Engineer: The target is a Streptococcus DUF5082 domain-containing protein: MGKIVDNEIYAQNARNCQINGDQKKQEADNAGAKIERLNAAKKILEEQLVLLNGKIDGAEKFFNGSAGDWKGDLKNECKFHFERGIKNLSEMENNYQDTLKNINGELVKLKASQIDLLGAAQSFWDQAQSWWNSIQ

The starting minibinder is: DEEEEEIEERIEALLDIWDNWIKVYLQDGSMKGKLEQLVNSDDDFDVDDLRRLLQRQRKNVDFVFYIMKEMLEAAEELE

Here is the predicted structure of the unmutated complex.
Amino acid sequence: MGKIVDNEIYAQNARNCQINGDQKKQEADNAGAKIERLNAAKKILEEQLVLLNGKIDGAEKFFNGSAGDWKGDLKNECKFHFERGIKNLSEMENNYQDTLKNINGELVKLKASQIDLLGAAQSFWDQAQSWWNSIQ
Amino acid sequence: DEEEEEIEERIEALLDIWDNWIKVYLQDGSMKGKLEQLVNSDDDFDVDDLRRLLQRQRKNVDFVFYIMKEMLEAAEELE
């Protein structure tokens, strides 16, 4: 009678530990999926940043080679708008760089979280086994 | 000079296109917001949507360079 009741308590504790371990594993898998999405997004953004930087550099060289000798009100207006356009493109480049920095920071956090969650899952699974082993 | 007046009119038209385009397409704050959402969201973000968004932005940048080139060529024709 007492051993049968104790064994049922041990079995329930083992099942609860298994459920908790499985939940931690699912959370780790969710972190892993986001890591994959951020790595893919990072690659795409890096490719676009290279292209954007190349266009900005080419525009700066073309403008500096052509516009340095400009005189007159209308030419000065064109120069102002060209310089403003280059500034706006540089701000876009900075936004891409800031986003990459933020992606890298989030990846560090997610990878650390994933390791911790997998460790917690294993700890719960070890506890479940200990409860199973306690059954007589 | 009638030729010079035509060049000046072309430059003014290009400047109008440029100013309107910058306000609408290049300074769009929604792109920055979408990029920030990418980092902070737990939602299943479709990477192909990001690719299409950045490809559209690249086409906008290409149009900016086309207009810049046209303005510089017209301005170089003035004395």

Where does it sit?

Analyst: Along a mostly helical target surface, with hydrophobic stretches around F62, W70 and F82 and around L45, M92 and Y96, bordered by charged K34, R37, K55 and R84. Every structure and outcome here comes from prediction, with no experiment behind it.

Engineer: Take binder swaps L26V, V47P, R51A and F65H. L26 grazes target N88, L89 and M92; V47 meets R37 and A40, R51 meets I44, and F65 meets K55, A59 and L89.

Analyst: The mutant ranks worse than its parent, the best design so far. P47 and A51 keep their contacts, but V26 and H65 lose target L89. Thinner hydrophobic cover may be responsible, or proline may strain its helix.

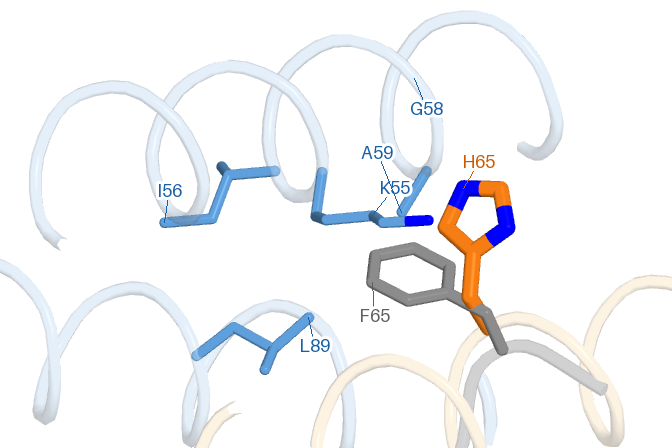
F65H near target K55, A59 and L89, with the old side chain gray, the new orange and target residues blue. These views use one predicted model apiece and draw its polar contacts as dashes; a bond that most other predictions lack is treated as absent in the text.

Engineer: V39H and M68S? V39 lies against target N102, I103 and E106, its backbone bonded to K34; M68 covers F82 and G85.

Analyst: A large predicted loss. No reliable pose emerges, so I can only suspect that these spots need nonpolar side chains.

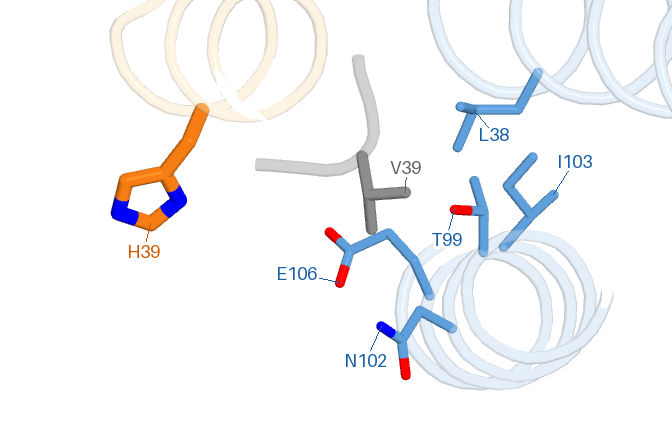
V39H, overlaid on the parent's pose, near target N102, I103 and E106.

Engineer: I11L and L15F? I11 touches target L74, and L15 touches E77 and H81.

Analyst: This is a better predicted binder and becomes the parent. L11 only brushes L74, while F15 adds target C78 to its partners. The broader ring plausibly fills that surface better.

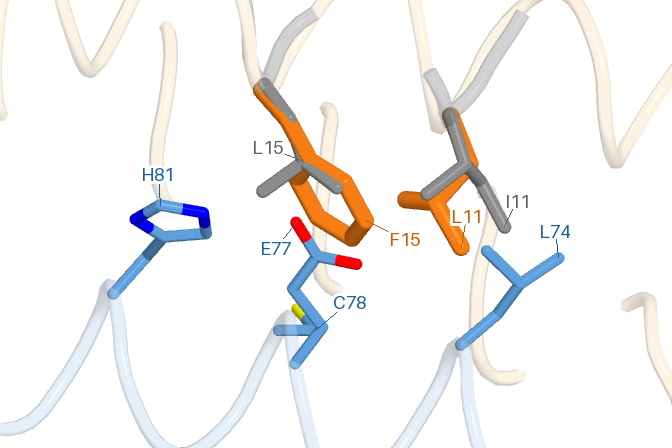
L15F and I11L beside target L74, E77, C78 and H81.

Engineer: L11E, F15M and F45Y? Besides those contacts at 11 and 15, F45 rests on target R37, L38 and A41.

Analyst: It ranks far worse. E11 bonds to target L74's backbone but nears the like-charged E77, M15 keeps only H81, and Y45 just skims R37. Repulsion and lost packing could both contribute.

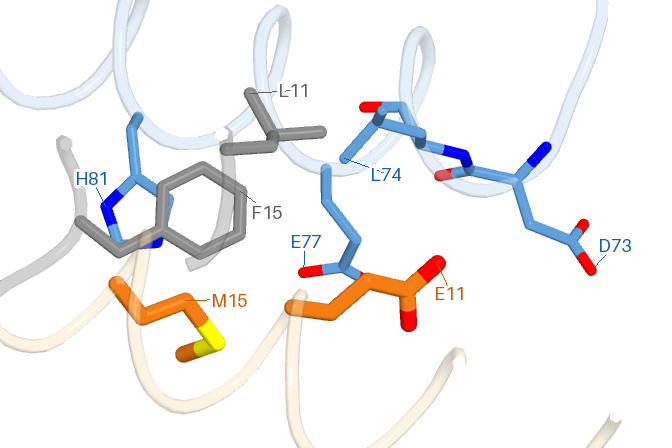
F15M and L11E near target L74, E77 and H81, with the old binder overlaid on the new pose.

Engineer: F15V and F65V? F15 spans target E77, C78 and H81; F65 now lies over G58 and A59.

Analyst: Predicted binding is about unchanged, so the parent stays. V15 retains H81, and V65 grazes K55 and L89. Neither ring seems indispensable, though the contacts don't explain this tolerance.

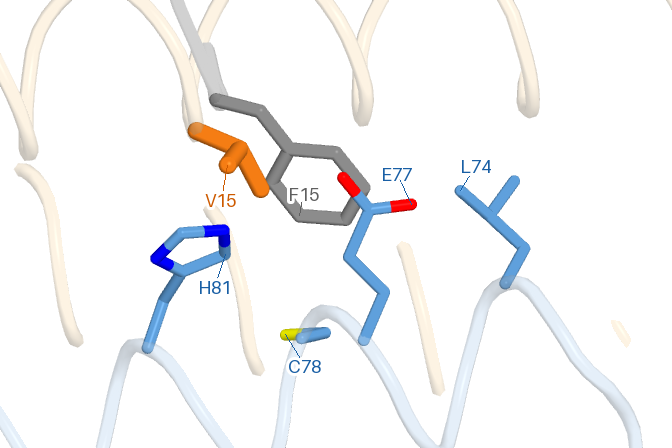
F15V beside target E77, C78 and H81.

Engineer: S41Y and L54T? S41's backbone bonds to target K34, and L54 contacts L45, Q48 and Y96.

Analyst: It ranks level with the parent and isn't kept. Y41 leans on K34, while T54 meets I44 and Q48, with a backbone hydrogen bond to the latter. New contacts may offset lost ones.

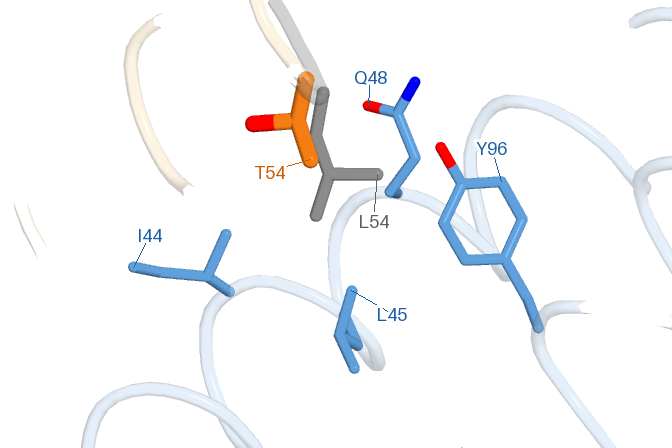
L54T among target I44, L45, Q48 and Y96.

Engineer: W18I and L35F? W18 covers target H81 and G85, bonding to H81's backbone; L35 touches Y96.

Analyst: A predicted gain, and both carry forward. I18 hardly reaches H81, but F35 spreads across target L45, Y96 and T99. That wider nonpolar contact is the likelier cause, though it isn't isolated.

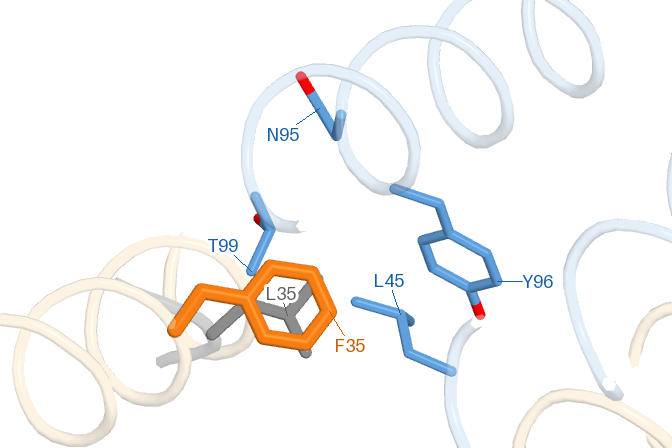
L35F near target L45, Y96 and T99.

Engineer: D19M and L72V? D19 hydrogen-bonds to target H81 and pairs with R84; L72 sits among F62, F63, W70 and F82.

Analyst: The mutant is predicted to bind far worse. M19 lies on R84 and G85 without those polar bonds, and V72 gains C78 but loses F63 and F82. Valine may be too short for this aromatic cluster.

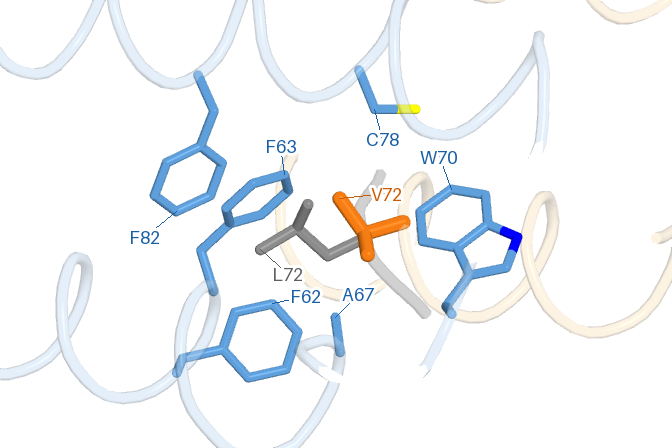
L72V among target F62, F63, W70, C78 and F82.

Engineer: I22A and D62G? I22 rests against target R84 and N88, and D62 forms a salt bridge with K55.

Analyst: This is a poorer predicted binder. A22 scarcely reaches N88, and G62 has no lasting partner. Both give up contacts, and glycine may also loosen the helix.

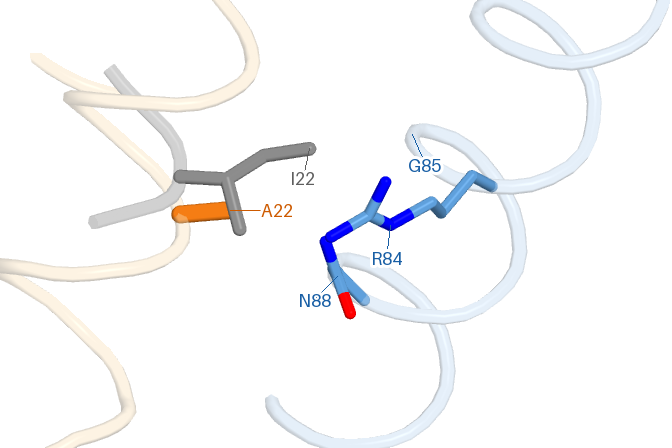
I22A near target R84, G85 and N88.

Engineer: F15A and L50D? F15 covers target L74, E77, C78 and H81, and L50 covers A41.

Analyst: It ranks far worse, with no trustworthy pose. Stripping one hydrophobic side chain and putting a charge beside target A41 could each be costly.

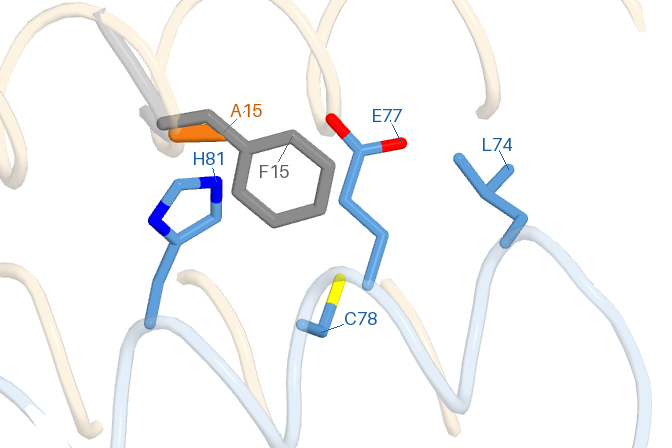
F15A beside target L74, E77, C78 and H81.

Engineer: D62E, L72D and E73R? D62 pairs with target K55, L72 fills the aromatic cluster, and E73 brushes F62.

Analyst: Together they are predicted to diminish binding. E62 touches K55 without the salt bridge, D72 keeps only F62 and W70, and R73 drifts free. Aromatic rings probably make poor surroundings for a carboxylate.

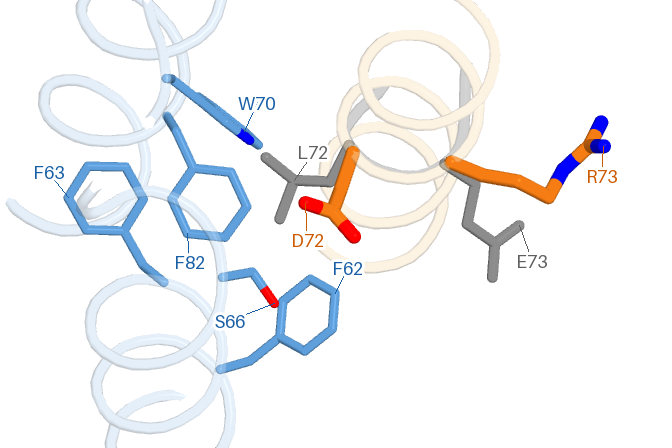
L72D and E73R near target F62, F63, W70 and F82.

Engineer: D43E, V61T and E76N? D43 skims target R37, V61 meets L52, K55, L89 and M92, and E76 skims S66 and W70.

Analyst: The mutant ranks better and takes over as parent. E43 still skims R37, T61 keeps L89 and M92, and N76 hydrogen-bonds to W70. Binder W21 and Y25 also engage target N88 and M92, respectively. Those additions may outweigh the lost packing.

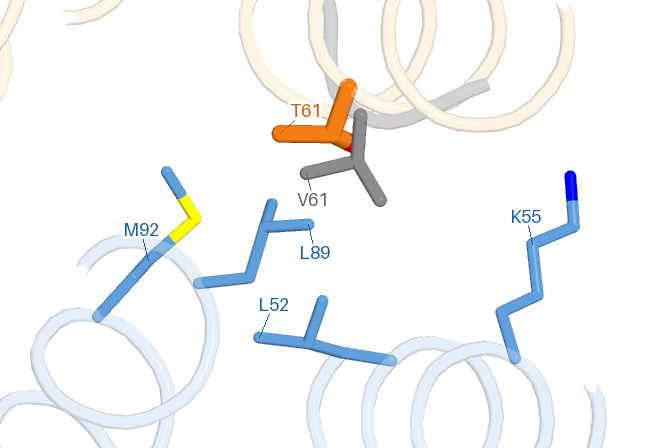
V61T among target L52, K55, L89 and M92.

Engineer: G29S and L72I? G29 has no regular partner, while L72 contacts target F62, F63, W70 and F82.

Analyst: No real predicted change, and the parent stands. S29 stays out of contact and I72 keeps the same partners, suggesting the cluster accepts either isomer.

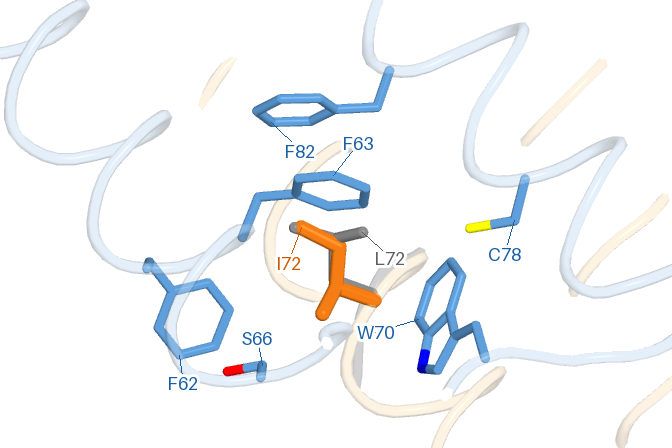
L72I among target F62, F63, W70 and F82.

Engineer: E8K, L11S, I18E and D44S? E8 touches target L74, L11 touches L74 and C78, I18 grazes H81, and D44 pairs with R37.

Analyst: A predicted loss. S11 bonds to target E77 and H81, and E18 to H81 and R84, but K8 and S44 keep only glancing contacts. The new polar bonds apparently don't repay the lost packing and R37 salt bridge.

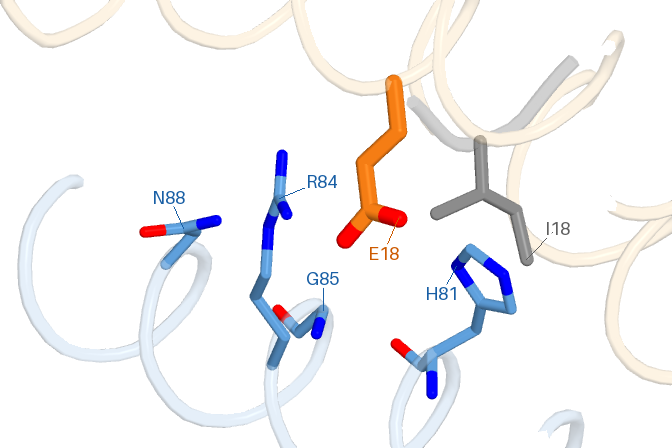
I18E near target H81, R84 and N88.

Engineer: E8V and L11M? Again E8 meets target L74, and L11 meets L74 and C78.

Analyst: It ranks worse. V8 hardly touches L74, and M11 keeps L74 but loses C78. Both are nonpolar, so shape may matter here as well as hydrophobicity.

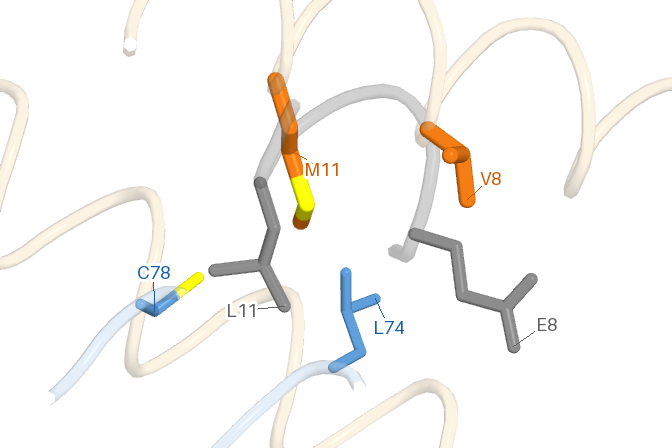
L11M and E8V beside target L74 and C78.

Engineer: E36N, L50F, I67A and L72I? E36 and I67 lack steady partners, L50 touches target A41, and L72 occupies the cluster.

Analyst: These are predicted to boost binding, giving a new parent. N36 hydrogen-bonds to target N102, F50 adds L45, A67 stays clear, and I72 keeps the cluster. L72I made no difference alongside G29S, so N36 and F50 are likelier contributors.

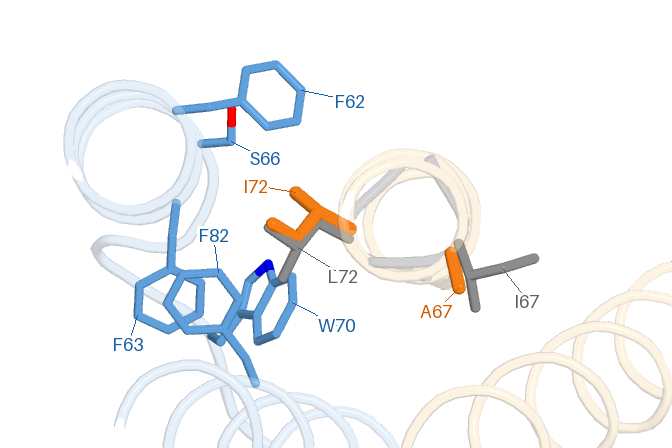
L72I and I67A, with target F62, F63, W70 and F82.

Engineer: E8I, L11H, D19E and S30E? E8 contacts target L74, L11 contacts L74 and C78, D19 bonds to H81 and R84, and S30 is unengaged.

Analyst: This is a much poorer predicted binder. E19 preserves both bonds and E30 remains unengaged, but I8 and H11 lose hold of the target. That points toward the uncovered L74 and C78.

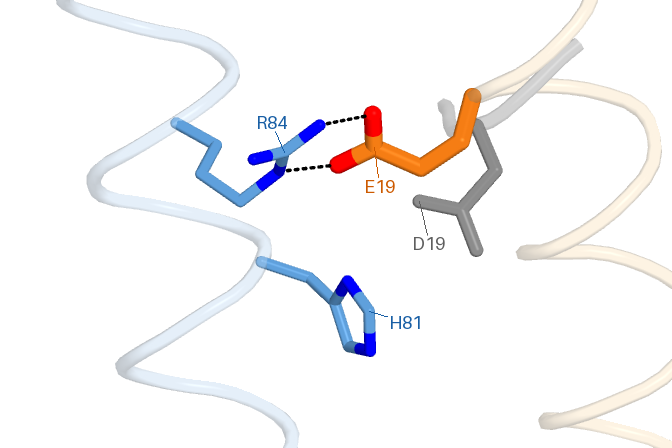
D19E beside target H81 and R84.

Engineer: F15D and R51M? F15 lies on target E77, C78 and H81, and R51 on I44.

Analyst: It ranks far worse. M51 keeps I44, while D15 bonds to H81 and R84 but abandons E77 and C78, and binder D19 loses its H81 bond. Polar bonds seem a poor substitute for nonpolar cover here.

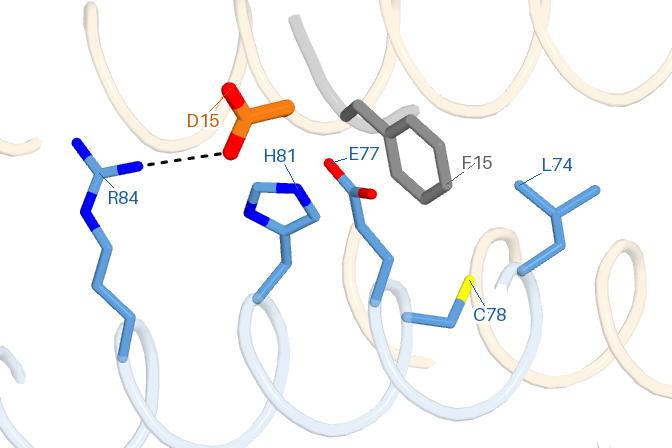
F15D near target E77, C78, H81 and R84.

Engineer: Which design is best overall?

Analyst: The one carrying I11L, L15F, W18I, L35F, E36N, D43E, L50F, V61T, I67A, L72I and E76N. It ranks far better than the start, with a confidently predicted interface: DEEEEEIEERLEALFDIIDNWIKVYLQDGSMKGKFNQLVNSDEDFDVDDFRRLLQRQRKNTDFVFYAMKEMIEAANELE

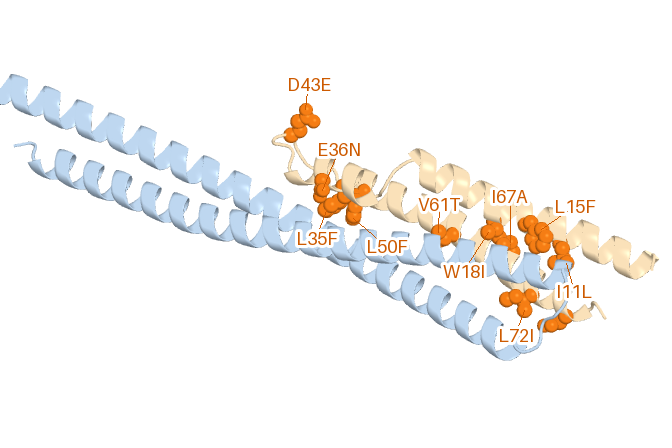
The final complex, target pale blue and binder pale orange, with side chains changed from the start as orange spheres.

Engineer: What does this target want from a binder?

Analyst: The predictions favor nonpolar cover along the site: leucine at binder 11 against target L74 and C78, phenylalanine at 15 against H81 (valine is tolerated in one pairing), methionine at 68 over F82, and leucine or isoleucine at 72 in the aromatic cluster. Phenylalanine looks suitable at 35, near target T99, and at 50, over A41 and L45.

Around that packing, they favor binder aspartates at 19, 44 and 62 facing target R84, R37 and K55, and asparagines at 36 and 76 bonding to N102 and W70. They disfavor acids at binder 11, 15, 50 and 72, and trading packing for polar bonds near target L74 and C78. Since the swaps came in groups, each single-position preference is an inference.